The target is a DUF2505 domain-containing protein from Alcanivoracaceae.

Target sequence: MQFNESNRYPFPACAVVQVFGDKDYFITKYTGAGASNIQLLDEQQDDGKTRIAVSRQVDIDVDVPAFARKFVPDTITVVQVDSWDQTTLRGHLDIQFKGMPAVVKCDMTLADENDGCVLNLHFSVSINVPIVGDKLAKVLGADLKKKFQRDSHHAQEVMAEFVQRYL

Starting minibinder sequence: MTEAERRERRRTLRERRELIRILIEKGGFSAGSVDVLRELESLASRMLASPSDDDAAVGISAEVLRYVIVLRKLFKSMKGPI

A model of the two together, with the target as the first chain:
Amino acid sequence: MQFNESNRYPFPACAVVQVFGDKDYFITKYTGAGASNIQLLDEQQDDGKTRIAVSRQVDIDVDVPAFARKFVPDTITVVQVDSWDQTTLRGHLDIQFKGMPAVVKCDMTLADENDGCVLNLHFSVSINVPIVGDKLAKVLGADLKKKFQRDSHHAQEVMAEFVQRYL
Amino acid sequence: MTEAERRERRRTLRERRELIRILIEKGGFSAGSVDVLRELESLASRMLASPSDDDAAVGISAEVLRYVIVLRKLFKSMKGPI
């Protein structure tokens, strides 16, 4: 299942892309989103290309009925890898959910727009479940799309903090 | 597969179909997630009506039900994938 989204930042693309290569941005963003056990797995920076891999634990919401709770762990470990080329302003992210047959991918571009920039995002949701995987990916991808604008507000607040390093 | 294994598989399949029906009625899922659960319920009913040893039984395993429940909750509550 695939969908497109966009975000706008009131900062130049060349500053925003440097924040996307800053491990402290991701750690602060995930902490503020309520994740625990945040671990930096990999940090690479070479010739304007960056790669940041972070694992985190996210709590599962408790609105599951009591009879179904025995199927649901208390937390899920999420591994996200963000890669950017600061010269081409192209990026890619990968999200894997430990013990779950789900992968979220996003191809990203960043471009100057007036006095700010626009981040264009192309999401792909893959769920490797027999029989119903494609239908489940459509349902869950639609849910992710609906929540994207709400969830991006926190990321924009953290961006405004860290972009000051690169202005 | 032995006759005892076939009886156990069918008993398990009936139990999982009943669990799916309860999840549809009382699980508090969205309409789209209920459609996924109804597809699994329908598959279970067809398999119980016509015995088969194929991969369709894998689609109704306890693990698949867990994936539907957990992934829905996770995607609903997950923040900041960017």

All structures here are computer models, and every effect on binding is predicted from them, not measured.

If arginine is put in place of the binder's Gly80, binding is predicted to go up. The loop glycine only grazes the target, whereas arginine lies against target Phe148, Asp151 and Ser152 and makes hydrogen bonds with Asn7, Lys29 and the Phe148 backbone. Having a side chain here probably helps seat the binder's tail. This mutant becomes the reference, the design on which further substitutions are made.

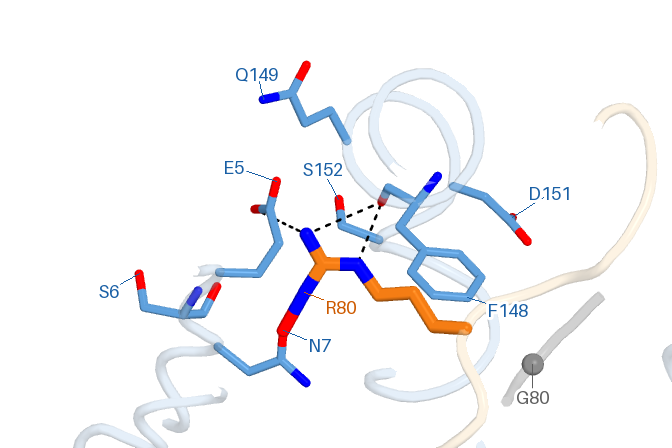
Arginine (orange) in place of binder Gly80 (gray), with target residues in blue, including Asn7, Phe148, Asp151 and Ser152. Dashes in these pictures mark polar contacts in a single prediction; only those that persist from model to model count as bonds in the text.

With leucine in place of both Arg16 and Lys73, predicted binding improves greatly. In helix 1, Arg16 has no stable partner, but Leu16 meets target Phe71. In helix 3, Leu73 gives up the lysine's contacts with target Ile60 and Asp61, keeps Val62 and adds Val72. Both leucines plausibly suit these nonpolar neighbors, though their effects are not separated. The double mutant is the new reference.

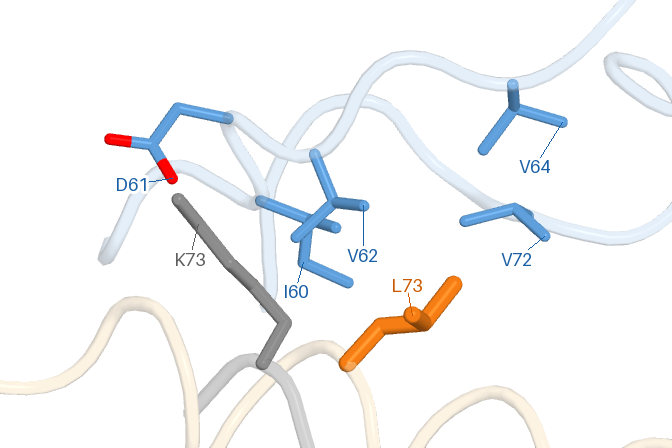
Leucine in place of binder Lys73, with target Ile60, Asp61, Val62 and Val72.

The mutant with valine in place of Gly59 and lysine in place of Ser77 looks like a far worse binder than the reference in the model. Lys77, ending helix 3, still touches target Ile60 but loses the serine's hydrogen bonds to Asp61. Val59 finds no lasting contact and may strain a loop that suits glycine. Either could be responsible, and neither is kept.

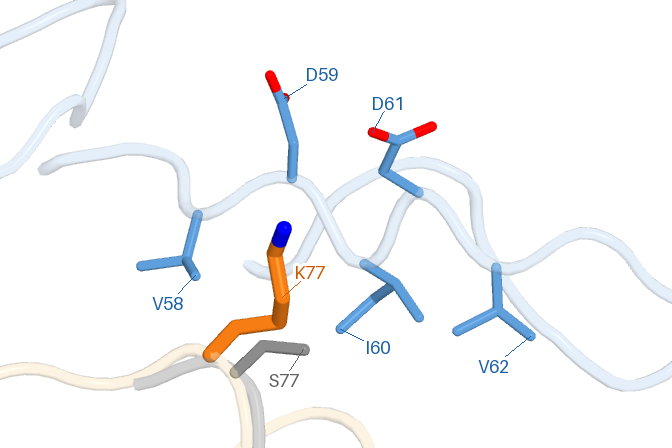
Lysine in place of binder Ser77, with target Ile60 and Asp61.

If helix 3 takes leucine in place of Arg66 and lysine in place of Phe75, binding is expected to fall sharply. In the reference, Arg66 hydrogen-bonds to the backbone of target Phe71, and Phe75 rests on target Phe97 and Leu140. The mutant cannot be placed reliably, so its contacts are unknown. Losing that bond or burying a charge could explain the drop. The reference stands.

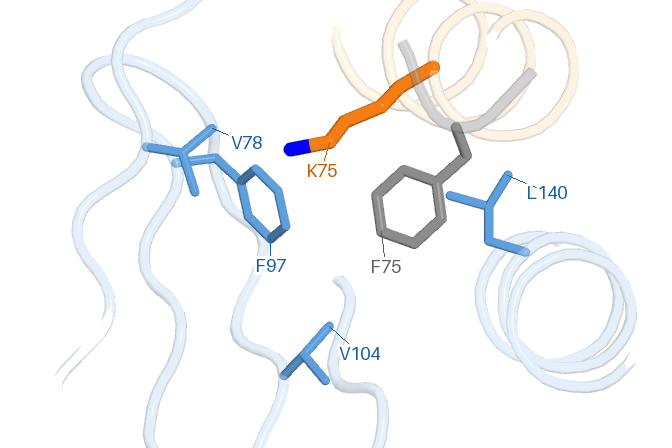
Lysine in place of binder Phe75, overlaid on the reference pose, with target Phe97 and Leu140.

Computed binding remains comparable with alanine in place of Asp35. Neither side chain at this helix 2 position consistently reaches the target, which probably explains the indifference. Aspartate stays.

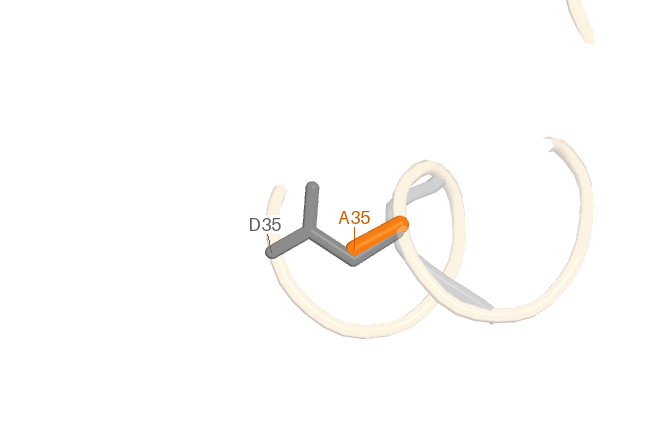
Alanine in place of binder Asp35, with no target residue near enough to draw.

With phenylalanine in place of Leu40 and leucine in place of Arg80, the modelled binder looks much weaker than the reference. Phe40 still touches target Val132, but nearby in helix 2, Val36 loses target Lys135 and Leu136, perhaps displaced by the bulkier ring. Leu80 shifts from target Phe148 to Ile95, and its backbone bonds to Asp151. The cost cannot be assigned to one substitution, and both are dropped.

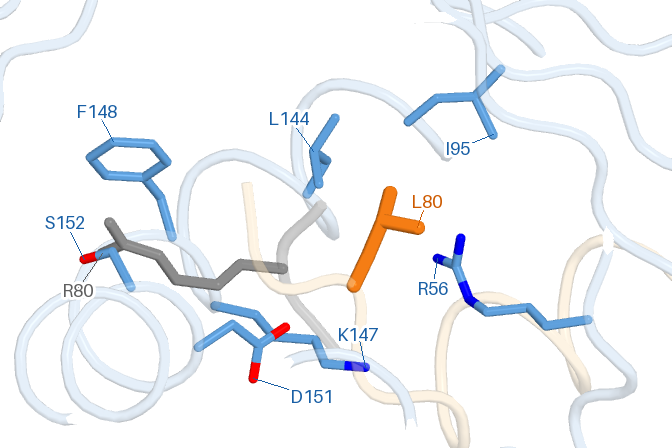
Leucine in place of binder Arg80, with target Ile95, Phe148 and Asp151.

If leucine goes in place of Ile82, predicted binding stays flat. The terminal isoleucine only brushes the target. Leucine settles among target Leu93, Ile95, Phe123 and Phe148, and its backbone bonds to Lys29. The closer fit brings no clear benefit, so the reference is unchanged.

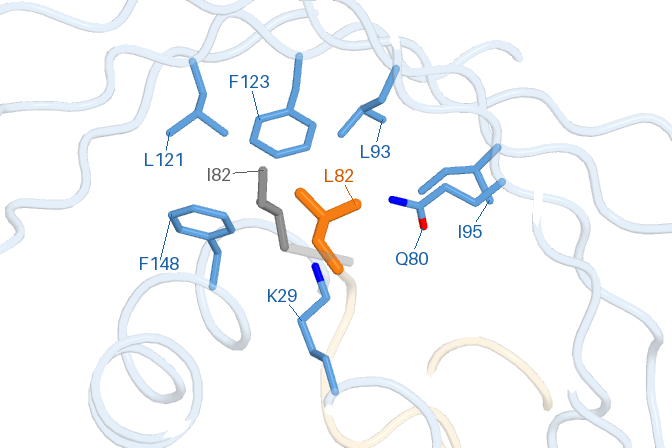
Leucine in place of binder Ile82, with target Lys29, Leu93, Ile95, Phe123 and Phe148.

With isoleucine in place of Arg72 and aspartate in place of Arg80, modelled binding remains similar. In helix 3, Ile72 trades a salt bridge to target Asp143 and contact with Leu140 for Leu136, while binder Ser30 picks up target Asp143. Asp80 leaves target Phe148 and Asp151 for Ala33. Neither positive charge seems essential, although opposing effects could cancel. Both arginines stay.

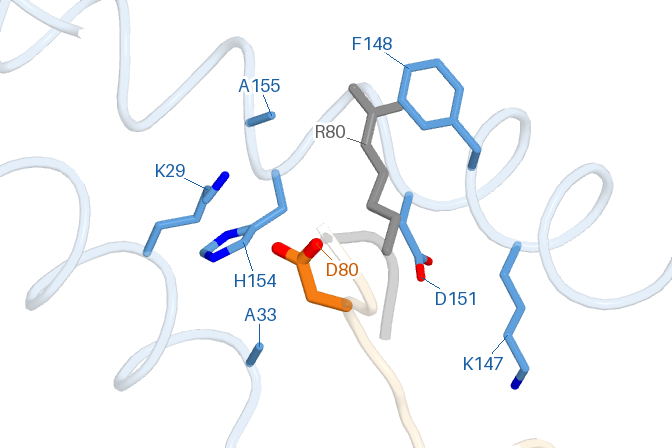
Aspartate in place of binder Arg80, with target Ala33, Phe148 and Asp151.

The mutant carrying glutamine in place of Leu71 and leucine in place of Met78 is predicted to be a worse binder than the reference. From helix 3, Leu71 reaches target Met100, Pro101, Ala102, Ile127 and Leu136. Glutamine gains a hydrogen bond to the Ala102 backbone but loses Met100, Ile127 and Leu136. Since Leu78 in the tail preserves methionine's contacts with target Phe97 and Lys147, lost nonpolar packing at 71 is the likelier cause. Neither is adopted.

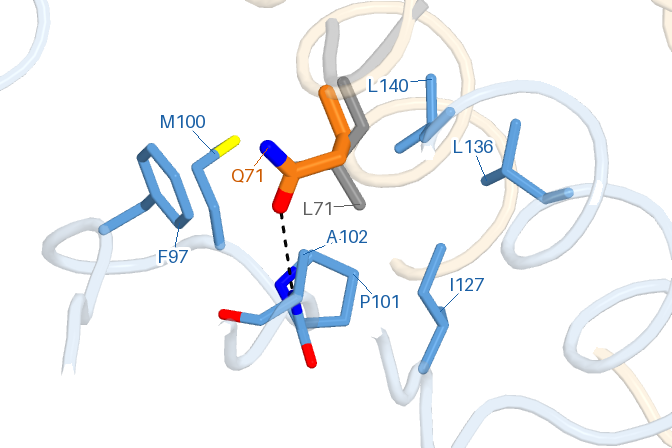
Glutamine in place of binder Leu71, with target Met100, Pro101, Ala102, Ile127 and Leu136.

If the binder has isoleucine in place of Leu16 and glutamate in place of Val70, computed binding goes down. Ile16 still meets target Phe71. Glu70 in helix 3 keeps target Pro73 and Met100 but loses Ile76, and binder Arg66 loses its hydrogen bond to target Phe71. A carboxylate may be costly on this greasy surface, though it is not tested alone. The reference holds.

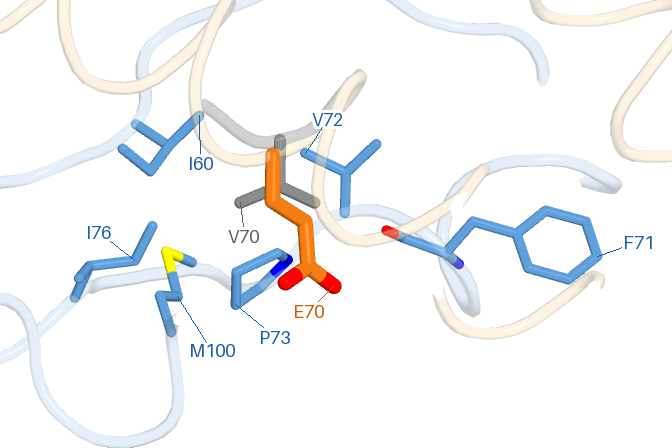
Glutamate in place of binder Val70, with target Pro73, Ile76 and Met100.

Predicted binding is little changed by methionine in place of Glu15. Both helix 1 side chains touch target Phe67 and Phe71, and methionine replaces the salt bridge to Lys70 with simple packing. The exchange appears even, and glutamate is retained.

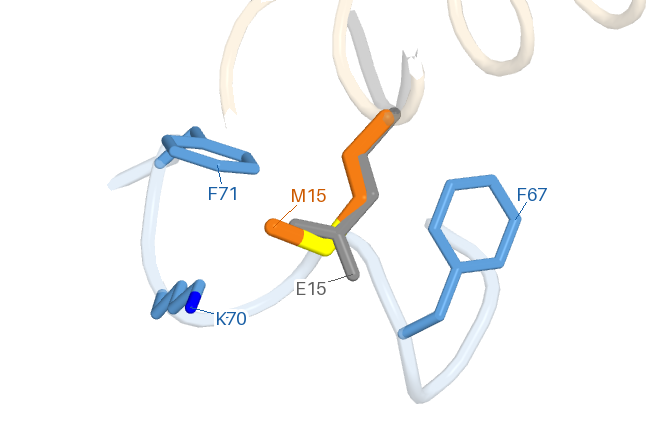
Methionine in place of binder Glu15, with target Phe67, Lys70 and Phe71.

With asparagine in place of Val64 and leucine in place of Ile82, the mutant looks like a better binder than the reference in the prediction. Asn64 in helix 3 touches target Val129 and Pro130, just as valine does, and Leu82 again sits among target Leu93, Ile95, Phe123 and Phe148. Because Leu82 alone is neutral, the gain seems to need Asn64, alone or in combination, though its own contacts do not show why. This mutant becomes the reference.

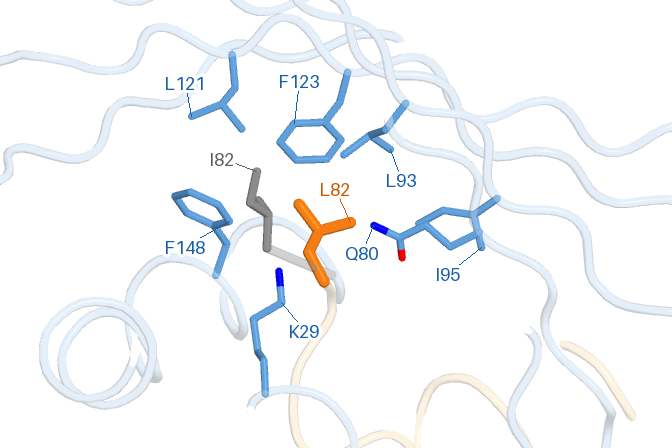
Leucine in place of binder Ile82, with target Leu93, Ile95, Phe123 and Phe148.

If proline is put in place of Leu19, binding is expected to go down. Proline keeps target Ala68 and swaps Pro65 for Phe67, while binder Thr12 and Glu15 lose target Phe71 and Phe67, respectively. Lacking a backbone amide hydrogen, proline probably distorts helix 1. Leucine stays.

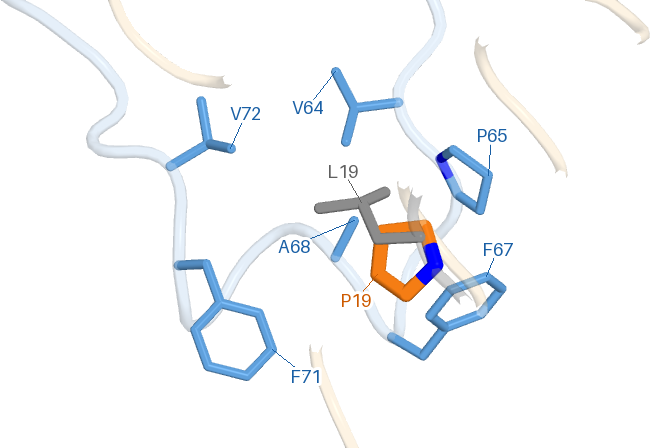
Proline in place of binder Leu19, with target Pro65, Phe67, Ala68 and Phe71.

Modelled binding remains comparable with phenylalanine in place of Arg80. In this reference, arginine bonds to the backbone of target Gly32 and lies along Ala33, Asp151 and His154. The ring instead meets target Ile95, Leu144 and Lys147, with a backbone bond to Asp151. The tail seems to have several workable arrangements. The substitution is not carried forward.

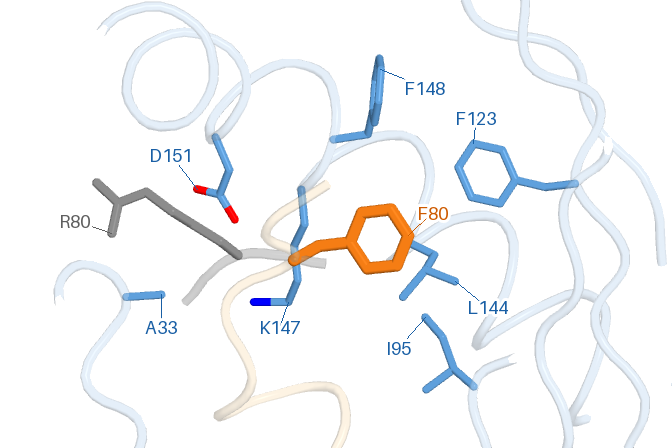
Phenylalanine in place of binder Arg80, with target Ile95, Leu144, Lys147 and Asp151.

The mutant with isoleucine in place of Arg72 and lysine in place of Leu73 looks neither better nor worse than the reference in predicted binding. Ile72 again exchanges target Leu140 and Asp143 for Leu136. Lys73 loses target Val62, keeps Val72, and regains Ile60 and the bond to the Asp61 backbone. Tolerance of lysine hints that Leu16 supplies much of the earlier large gain, though Ile72 clouds the comparison. The reference is kept.

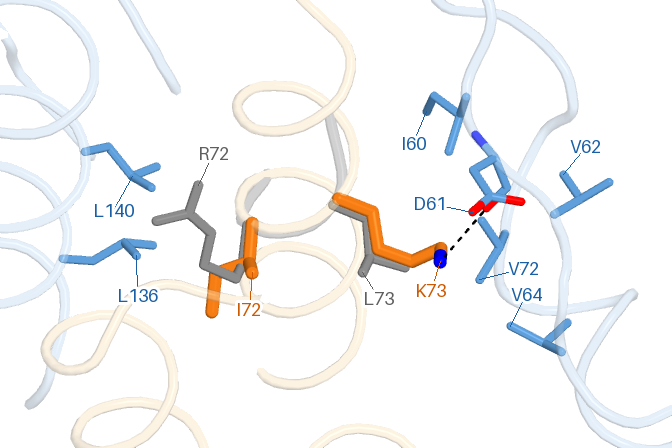
Isoleucine in place of binder Arg72 and lysine in place of Leu73, with target Ile60, Asp61, Val72, Leu136 and Leu140.

The best design carries Leu16, Asn64, Leu73, Arg80 and Leu82. Its interface is modelled with confidence, and it is predicted to bind far better than the start.

Final sequence: MTEAERRERRRTLRELRELIRILIEKGGFSAGSVDVLRELESLASRMLASPSDDDAAVGISAENLRYVIVLRLLFKSMKRPL

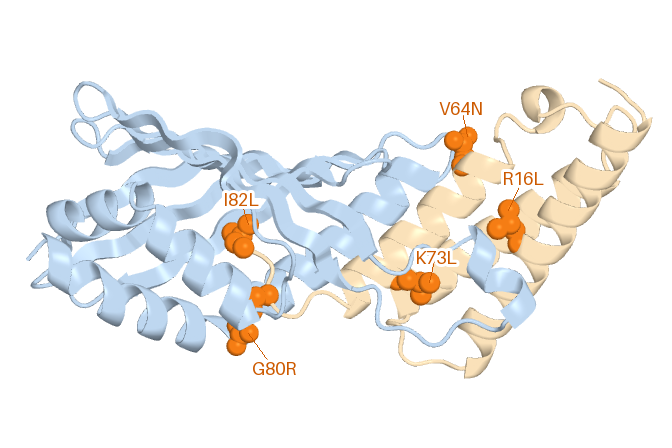
The final complex, with the target pale blue, the binder pale orange and the substituted side chains as orange spheres.

The predictions favor a binder with a largely nonpolar face on helix 3: Val70 and Leu71 around target Met100, and Leu74 and Phe75 against target Phe97. Hydrogen bonds border this face, from binder Arg66 to target Phe71 and from binder Ser77 to target Asp61. They also favor an unbroken helix 1 covering target Phe67 and Phe71, with leucine at 16. In the tail, arginine beats glycine at 80, although phenylalanine serves about as well, and Leu82 accompanies a gain only when paired with Asn64. Binder positions 15, 35, 72 and 73 appear more forgiving.

The predictions argue against proline at 19. Less certainly, since these come in pairs, they also disfavor polar or charged side chains at 70, 71 and 75, extra bulk at 40 and 59, and loss of the hydrogen bonds at 66 and 77.